The starting design is a nanobody modelled against the putative aminoacrylate hydrolase RutD, resting its three CDR loops and part of its framework on a largely helical surface.

Target sequence: MPKVDVRDIEINYHEEGTGFPLVLIHGLSGDQAGWVLVMPEFSKHYRTIAPDVRGHGDSGKPDMPYSIQQFSADLFALFQKLEIRQAHLLGFSMGAAIAQQFVLDHPERVKSLILVSTFSHTDIHLHKAFIRLRKSLDRGGYSTFFDEMVKLAFNPDFVTANTHFMEEVKAMGIKINSPTAIAHATEACMKFNVKNRISQISVPTLIISGREDTFTPLAISEQIHQSIHSSQWKILEGVGHNIYIAKARRPCTGRPGIPGTSIGVCPLSTSI

Starting nanobody: EVQLVESGGGLVQAGGSLRLSCVASGIDSSIFYRAWYRQPPGNERDWVATIVGVITTAADSVKGRFTVSRDNAKNTLYLQMNSLEPEDTATYYCWDFRRRIWGQGTLVTVSS

A model of the two together, with the target as the first chain:
Amino acid sequence: MPKVDVRDIEINYHEEGTGFPLVLIHGLSGDQAGWVLVMPEFSKHYRTIAPDVRGHGDSGKPDMPYSIQQFSADLFALFQKLEIRQAHLLGFSMGAAIAQQFVLDHPERVKSLILVSTFSHTDIHLHKAFIRLRKSLDRGGYSTFFDEMVKLAFNPDFVTANTHFMEEVKAMGIKINSPTAIAHATEACMKFNVKNRISQISVPTLIISGREDTFTPLAISEQIHQSIHSSQWKILEGVGHNIYIAKARRPCTGRPGIPGTSIGVCPLSTSI
Amino acid sequence: EVQLVESGGGLVQAGGSLRLSCVASGIDSSIFYRAWYRQPPGNERDWVATIVGVITTAADSVKGRFTVSRDNAKNTLYLQMNSLEPEDTATYYCWDFRRRIWGQGTLVTVSS
């Protein structure tokens, strides 16, 4: 599978399609596989690239402190190795934090920005959530971390209706994730703060939030939207933090720019 | 060593049905992220259908005609193909997203 050396580690990625680059950045404890339901439709229109962030998936997992700035620097090195001059960036949760950092550091490299279920800094509410996650790793490794993440990221009704699916996701995550690396990544999220810089983002920006998101609630996205003058804000009804699977039971139909659901998600024709 | 082996291809008349299988060796029961792709003669590989756990999606060109499913006890992914058309003629490949491996393919020929 495609891998590139980016500074001190190998970054693993999935690439599909041709055309203008679209980079998909996963969230905490995720990897490139989180995009499998949307990848075929995006790749019809874009050169779609989904890297595993440092400490995740099949990418290098050094036992050292991480930061969102470091993840952004890894992404920039990936751009250079893959000869990407400019791209659309789509980030989910931690991945959207990485995308914010990246566009602030390299605005000329970003054509447009899609921020899904995200934050621009860790306020007191979000800090409590990340502390809960971080302590869960000490209590019971990734297994306990996953159980806490589900309470934050998934609608309880979805979890109850899909217990076997959730068990399979958990088992896979235990196999793939390093508790040490996920601890470093969780701490990176806790330290993230671009609150005083976010208004410098001038590229076309789409912010997507689930109305029922209790992890990164609407108030966080509202603050980001009010700060980014070039932004549009879309609120999805009946959807929590994990937008990509909340309504995945239906065929893809019709809303441009809503990644991660098989319901109403269509390829963006030109406007990512 | 992990390998994916497709089977069930063959010659079928238009309007017919086939069921393709993809058996994974060396994988216990984790058919979680799998897809079917196809390569028509002289063309690039096209996405057909994806399964994530119990969630499935399919390309518009095969929606309603093709169904993807799995049997974890047998480490087998299935593609049920109904109402076959000559345009469905291709080599069909199984893809494992986690291991990033392709099967060798199975040829389906749909005659008019």

All structures here are predicted, and each mutation's effect is inferred from a model's assessment of the interface, not measured. Residues are numbered sequentially along each chain, not by an antibody scheme.

In CDR1, the binder's Phe32 lies against target Phe165, Glu168, Val169 and Met172. Binder Tyr33, Val52, Ile55 and Phe97 cover the target's nonpolar Ala33, Val36 and Leu37. In CDR3, Arg98 and Arg100 form salt bridges with target Asp31 and Asp58, respectively. From the framework, Tyr37 hydrogen-bonds to target Glu16, while Arg70 and Asn72 engage target Glu168.

## Design 1: G53E

Q: What happens when G53E puts a glutamate in CDR2 of the starting design?

A: The nanobody is expected to be a much weaker binder. Gly53 only grazes target Phe165 and Glu168, and with glutamate the model finds no reliable placement. The side chain may lack room, or its charge may repel Glu168. The starting design remains the current lead.

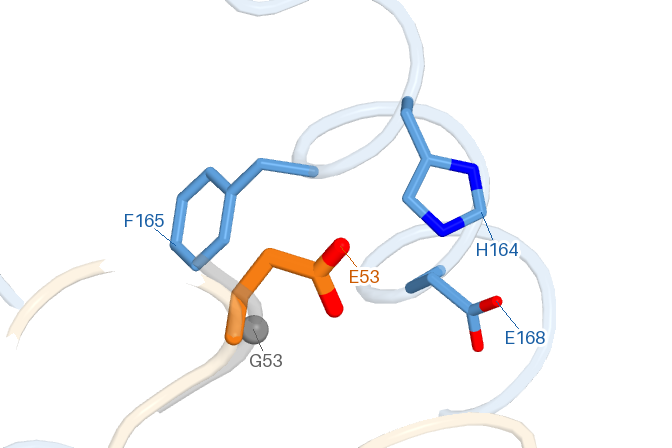
G53E, with the old side chain in gray, the new one in orange, and target His164, Phe165 and Glu168 in blue. Dashes in these pictures mark polar contacts in a single prediction; the description keeps to bonds found in a majority of the models.

## Design 2: R100Q

Q: How does R100Q, which removes a positive charge from CDR3, compare?

A: It outperforms the starting design in silico and becomes the current lead. Arg100's salt bridge to target Asp58 and hydrogen bonds to Asn12 and Gln32 disappear. Gln100 still touches target Met1 and hydrogen-bonds to His14, suggesting that a shorter, neutral side chain suits this polar patch.

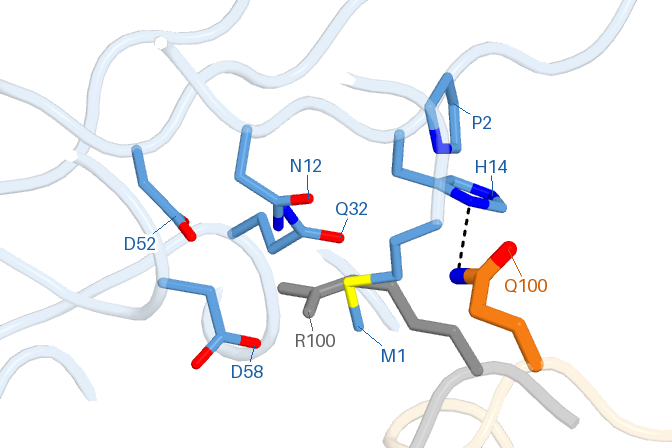
R100Q beside target Met1, Asn12, His14, Gln32 and Asp58.

## Design 3: I55F

Q: What does an aromatic ring do in CDR2, introduced by I55F?

A: Predicted binding is about the same, so the mutation is not kept. Both side chains touch target Phe165, but the ring exchanges Leu37 for Phe158. Binder Val52 gains target Val36, while binder Gln100 loses its hydrogen bond. These trades may cancel out.

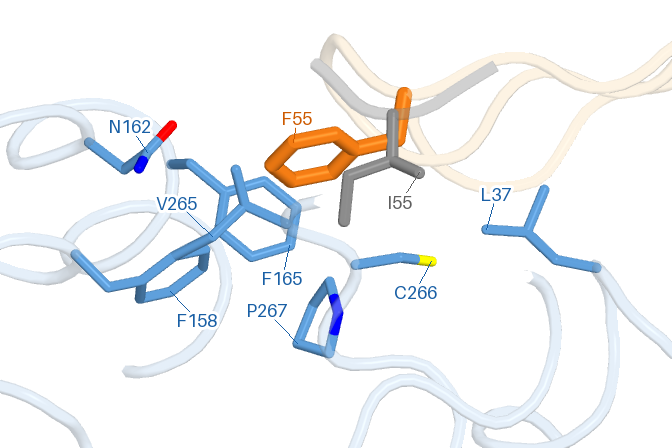
I55F with target Leu37, Phe158 and Phe165.

## Design 4: R98A

Q: How does the current lead respond when R98A trims a CDR3 arginine?

A: It becomes far less likely to bind, by the model. Alanine cannot replace Arg98's salt bridge to target Asp31, and no dependable binding arrangement emerges. That charge pair probably anchors the loop, and Arg98 stays.

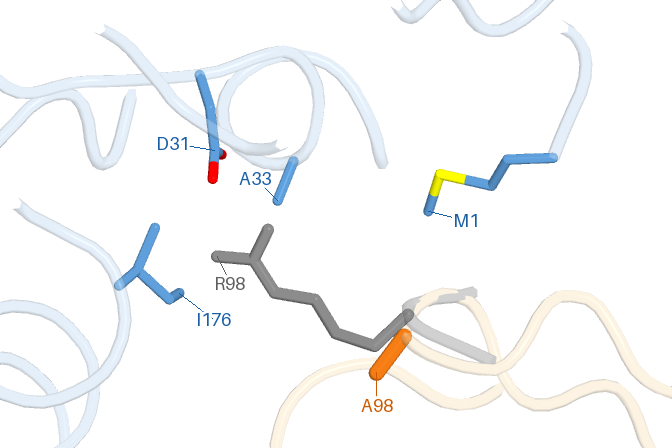
R98A laid onto the earlier design's pose, near target Asp31, Ala33 and Ile176.

## Design 5: T50W+F97Q+R98A+Q100R

Q: What follows from changing CDR2 and CDR3 together with T50W+F97Q+R98A+Q100R?

A: A much weaker binder is expected, and the set is dropped. In the current lead, Thr50 skims target Val36, Leu37 and Pro40, Phe97 covers target His14, Gln32, Ala33 and Val36, and Arg98 and Gln100 make polar links. The variant cannot be placed with confidence. R98A is damaging alone and could suffice, leaving the other mutations' effects unknown.

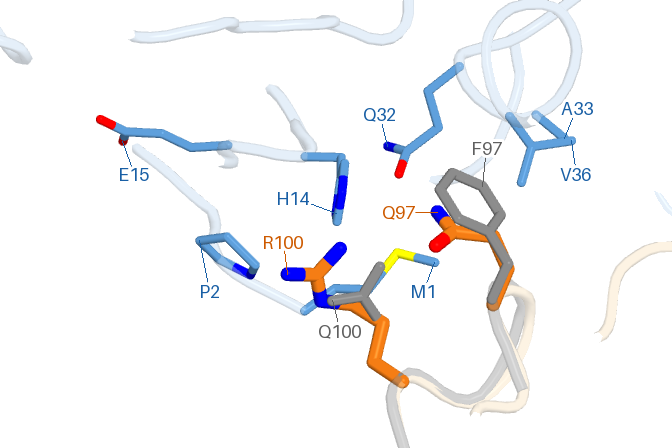
F97Q and Q100R laid onto the earlier design's pose, with target Met1, His14, Gln32 and Val36.

## Design 6: V54I

Q: V54I lengthens a CDR2 side chain by one carbon. What is the effect?

A: The design is more likely to bind, by the model, so the current lead now carries R100Q+V54I. Ile54 keeps valine's contact with target Phe165 and also reaches Asn162, plausibly filling spare room. Elsewhere, binder Trp47 gains target Glu41 and binder Val52 gains target Val36, although binder Ile55 leaves Phe165 and binder Gln100 loses its hydrogen bond.

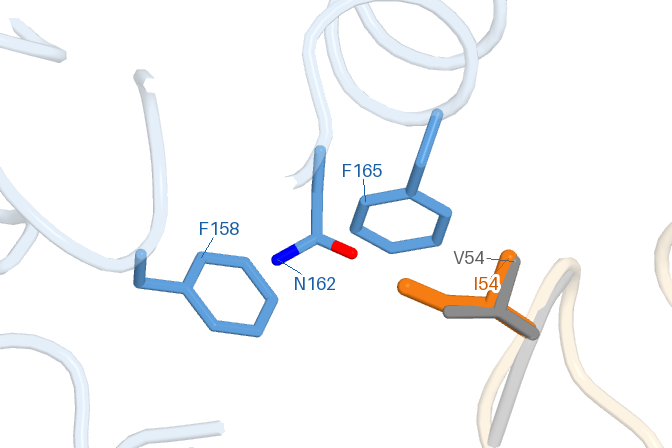
V54I next to target Phe158, Asn162 and Phe165.

## Design 7: F32L

Q: How does leucine compare with the CDR1 phenylalanine in F32L?

A: This variant underperforms in silico and is set aside. Leu32 touches the same target residues as Phe32, but the nanobody shifts, and binder Tyr33 loses target Met172 amid other gains and losses. The smaller side chain may change how this version of the binder sits, though the contacts give no clear cause.

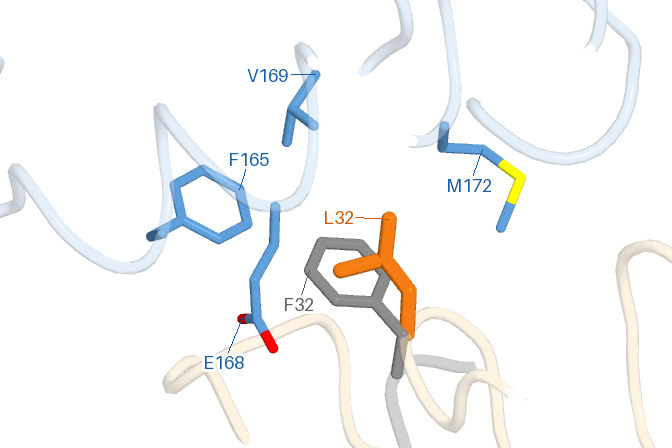
F32L facing target Phe165, Glu168, Val169 and Met172.

## Design 8: V52F

Q: What comes of enlarging a CDR2 valine with V52F?

A: The result is expected to be a far weaker binder, and the current lead stands. Phe52 retains target Val36 and Leu37 and adds Phe165 and Ile245, while binder Trp47 loses target Glu41. The added contacts do not explain the drop. Crowding among the existing side chains is one possibility.

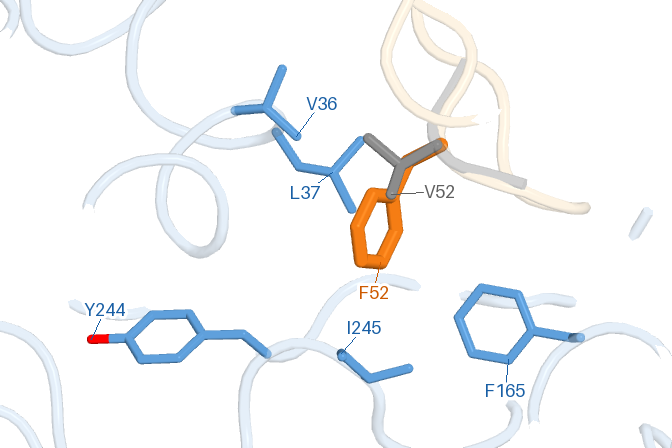
V52F among target Val36, Leu37, Phe165 and Ile245.

## Design 9: I54Y

Q: How does a tyrosine fare in CDR2 with I54Y?

A: In silico it underperforms by a wide margin, so Ile54 stays. Tyr54 meets target His164 instead of Asn162 and Phe165, and binder Asn72 loses its hydrogen bond to target Glu168. The ring may be too bulky for the space isoleucine fills.

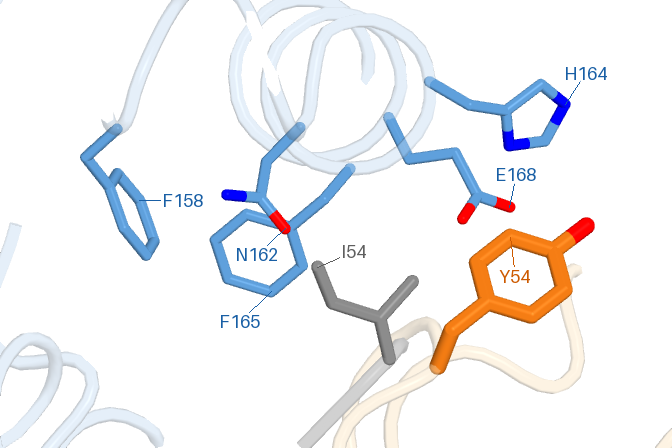
I54Y with target Asn162, His164, Phe165 and Glu168.

## Design 10: S30N+Y33F+I54V+F97A

Q: What is the net effect of S30N+Y33F+I54V+F97A, spanning all three CDRs?

A: By the model, binding is about as likely as before, and the current lead is unchanged. Binder position 30 makes no lasting contact either way, Phe33 keeps tyrosine's partners, and Val54 only brushes target Phe165. Ala97 gives up most of the ring's packing but keeps target Val36, and its backbone hydrogen-bonds to Gln32. The nanobody shifts, and its Arg98 gains a salt bridge to target Asp58. New polar links may offset the lost packing.

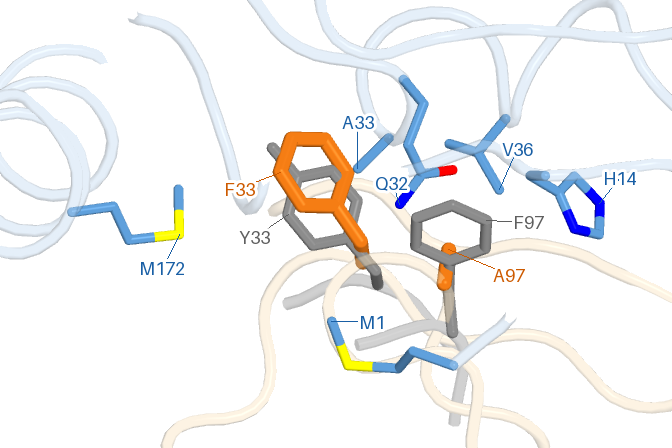
F97A and Y33F with target His14, Gln32, Ala33, Val36 and Met172.

## Design 11: T57L

Q: What if T57L makes a polar CDR2 position hydrophobic?

A: A weaker binder is expected, so Thr57 is retained. Either side chain touches target Leu37, so leucine adds no partner, while binder Trp47 and Val52 lose target Glu41 and Val36, respectively. Its extra bulk may nudge the neighbouring packing.

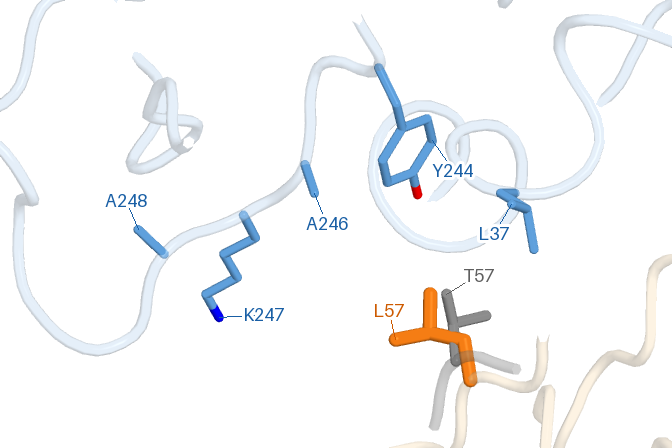
T57L near target Leu37, Tyr244 and Ala246.

## Design 12: F97Y

Q: F97Y adds a hydroxyl to a CDR3 ring. How does it do?

A: It makes the nanobody less likely to bind, by the model, and is not adopted. Tyr97 keeps target His14, Ala33 and Val36, loses Met1 and Gln32, and reaches Met39. The hydroxyl gains no hydrogen bond to the target, which may make it costly to bury.

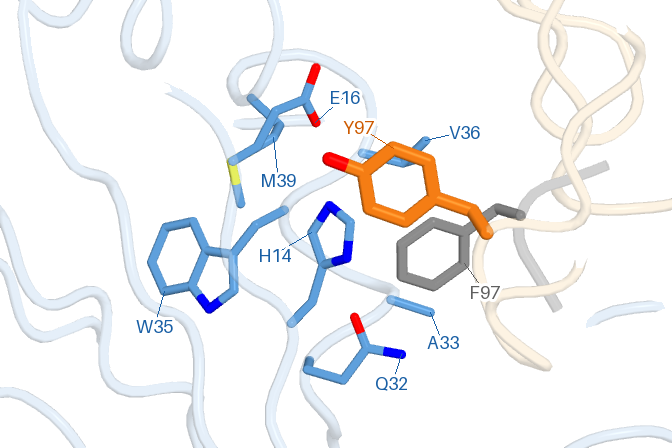
F97Y beside target His14, Gln32, Ala33, Val36 and Met39.

## Design 13: F32L+Y33K+A59K+F97M

Q: How does F32L+Y33K+A59K+F97M, which replaces aromatics in CDR1 and CDR3 and adds a CDR2 lysine, compare?

A: It falls far short of the current lead in silico and is discarded. Leu32 and Lys33 both lose target Met172, although Lys33 hydrogen-bonds to the backbone of target Ala33. Lys59 finds no steady partner where alanine grazed target Glu41 and Lys44. Met97 loses target Met1 but gains a backbone hydrogen bond to Gln32. Lys33's charge on a nonpolar patch is a plausible cause, but it is not tested alone.

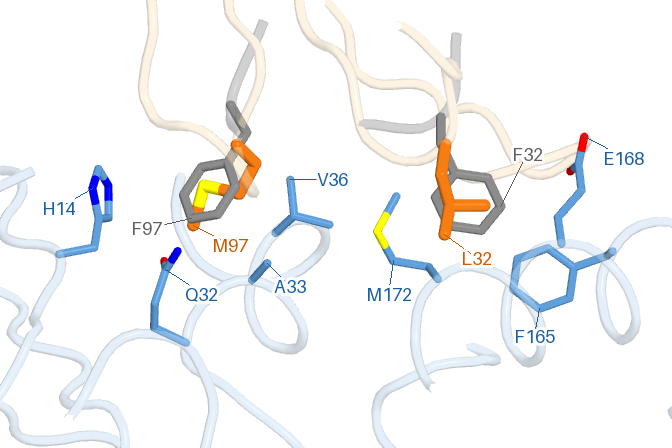
F97M and F32L with target His14, Gln32, Val36, Phe165 and Met172.

## Design 14: F32L+V52F+I55F+F97A

Q: What happens when F32L+V52F+I55F+F97A removes rings from CDR1 and CDR3 and adds two to CDR2?

A: This design is expected to be a stronger binder and becomes the current lead. Phe52 adds target Phe165 to valine's contacts. Phe55 keeps target Leu37 and Tyr244 and exchanges Ile245 for Phe158 and Phe165, building an aromatic cluster. Leu32 holds Phe32's partners. As in design 10, Ala97 sheds packing and forms a backbone hydrogen bond to target Gln32, while binder Arg98 gains target Asp58.

Alone, F32L underperforms in silico and V52F does so badly, while I55F makes little difference to an earlier lead. The mutations therefore seem to depend on one another: smaller residues at 32 and 97 may let the nanobody settle so that the CDR2 rings fit.

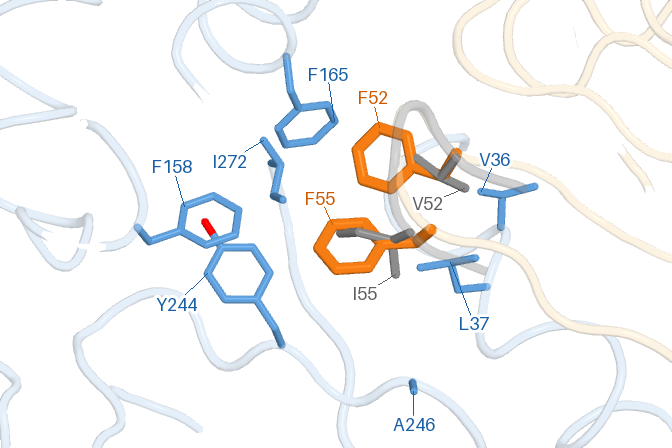
I55F and V52F among target Val36, Leu37, Phe158, Phe165 and Tyr244.

## What the target wants

Design 14 is the best overall. It carries F32L+V52F+V54I+I55F+F97A+R100Q and is expected to be a much stronger binder than the starting design, with a confidently predicted interface.

Final nanobody: EVQLVESGGGLVQAGGSLRLSCVASGIDSSILYRAWYRQPPGNERDWVATIFGIFTTAADSVKGRFTVSRDNAKNTLYLQMNSLEPEDTATYYCWDARRQIWGQGTLVTVSS

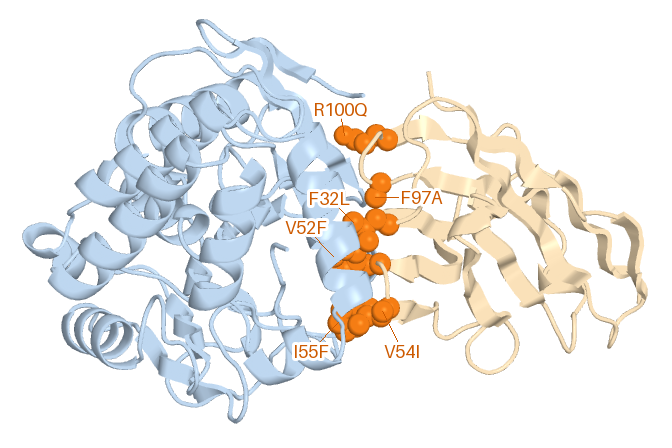
The whole final complex, with the target in pale blue, the binder in pale orange and side chains that differ from the start as orange spheres.

The predictions favor a hydrophobic core over target Val36, Leu37, Phe158 and Phe165. The binder supplies it through a medium-sized, branched Ile54, an aromatic residue at 33, and rings at 52 and 55, the latter pair favored in combination with Leu32 and Ala97. Around this core, they favor binder Arg98 paired with target Asp31 and Asp58, and a neutral, polar Gln100 beside target His14. The framework's links from Tyr37 to target Glu16 and from Arg70 and Asn72 to target Glu168 are present in the best design, though no mutation tests them.

The predictions disfavor removing the binder's Arg98, putting glutamate at 53, tyrosine at 54 or 97, or leucine at 57, and introducing Leu32 or Phe52 alone.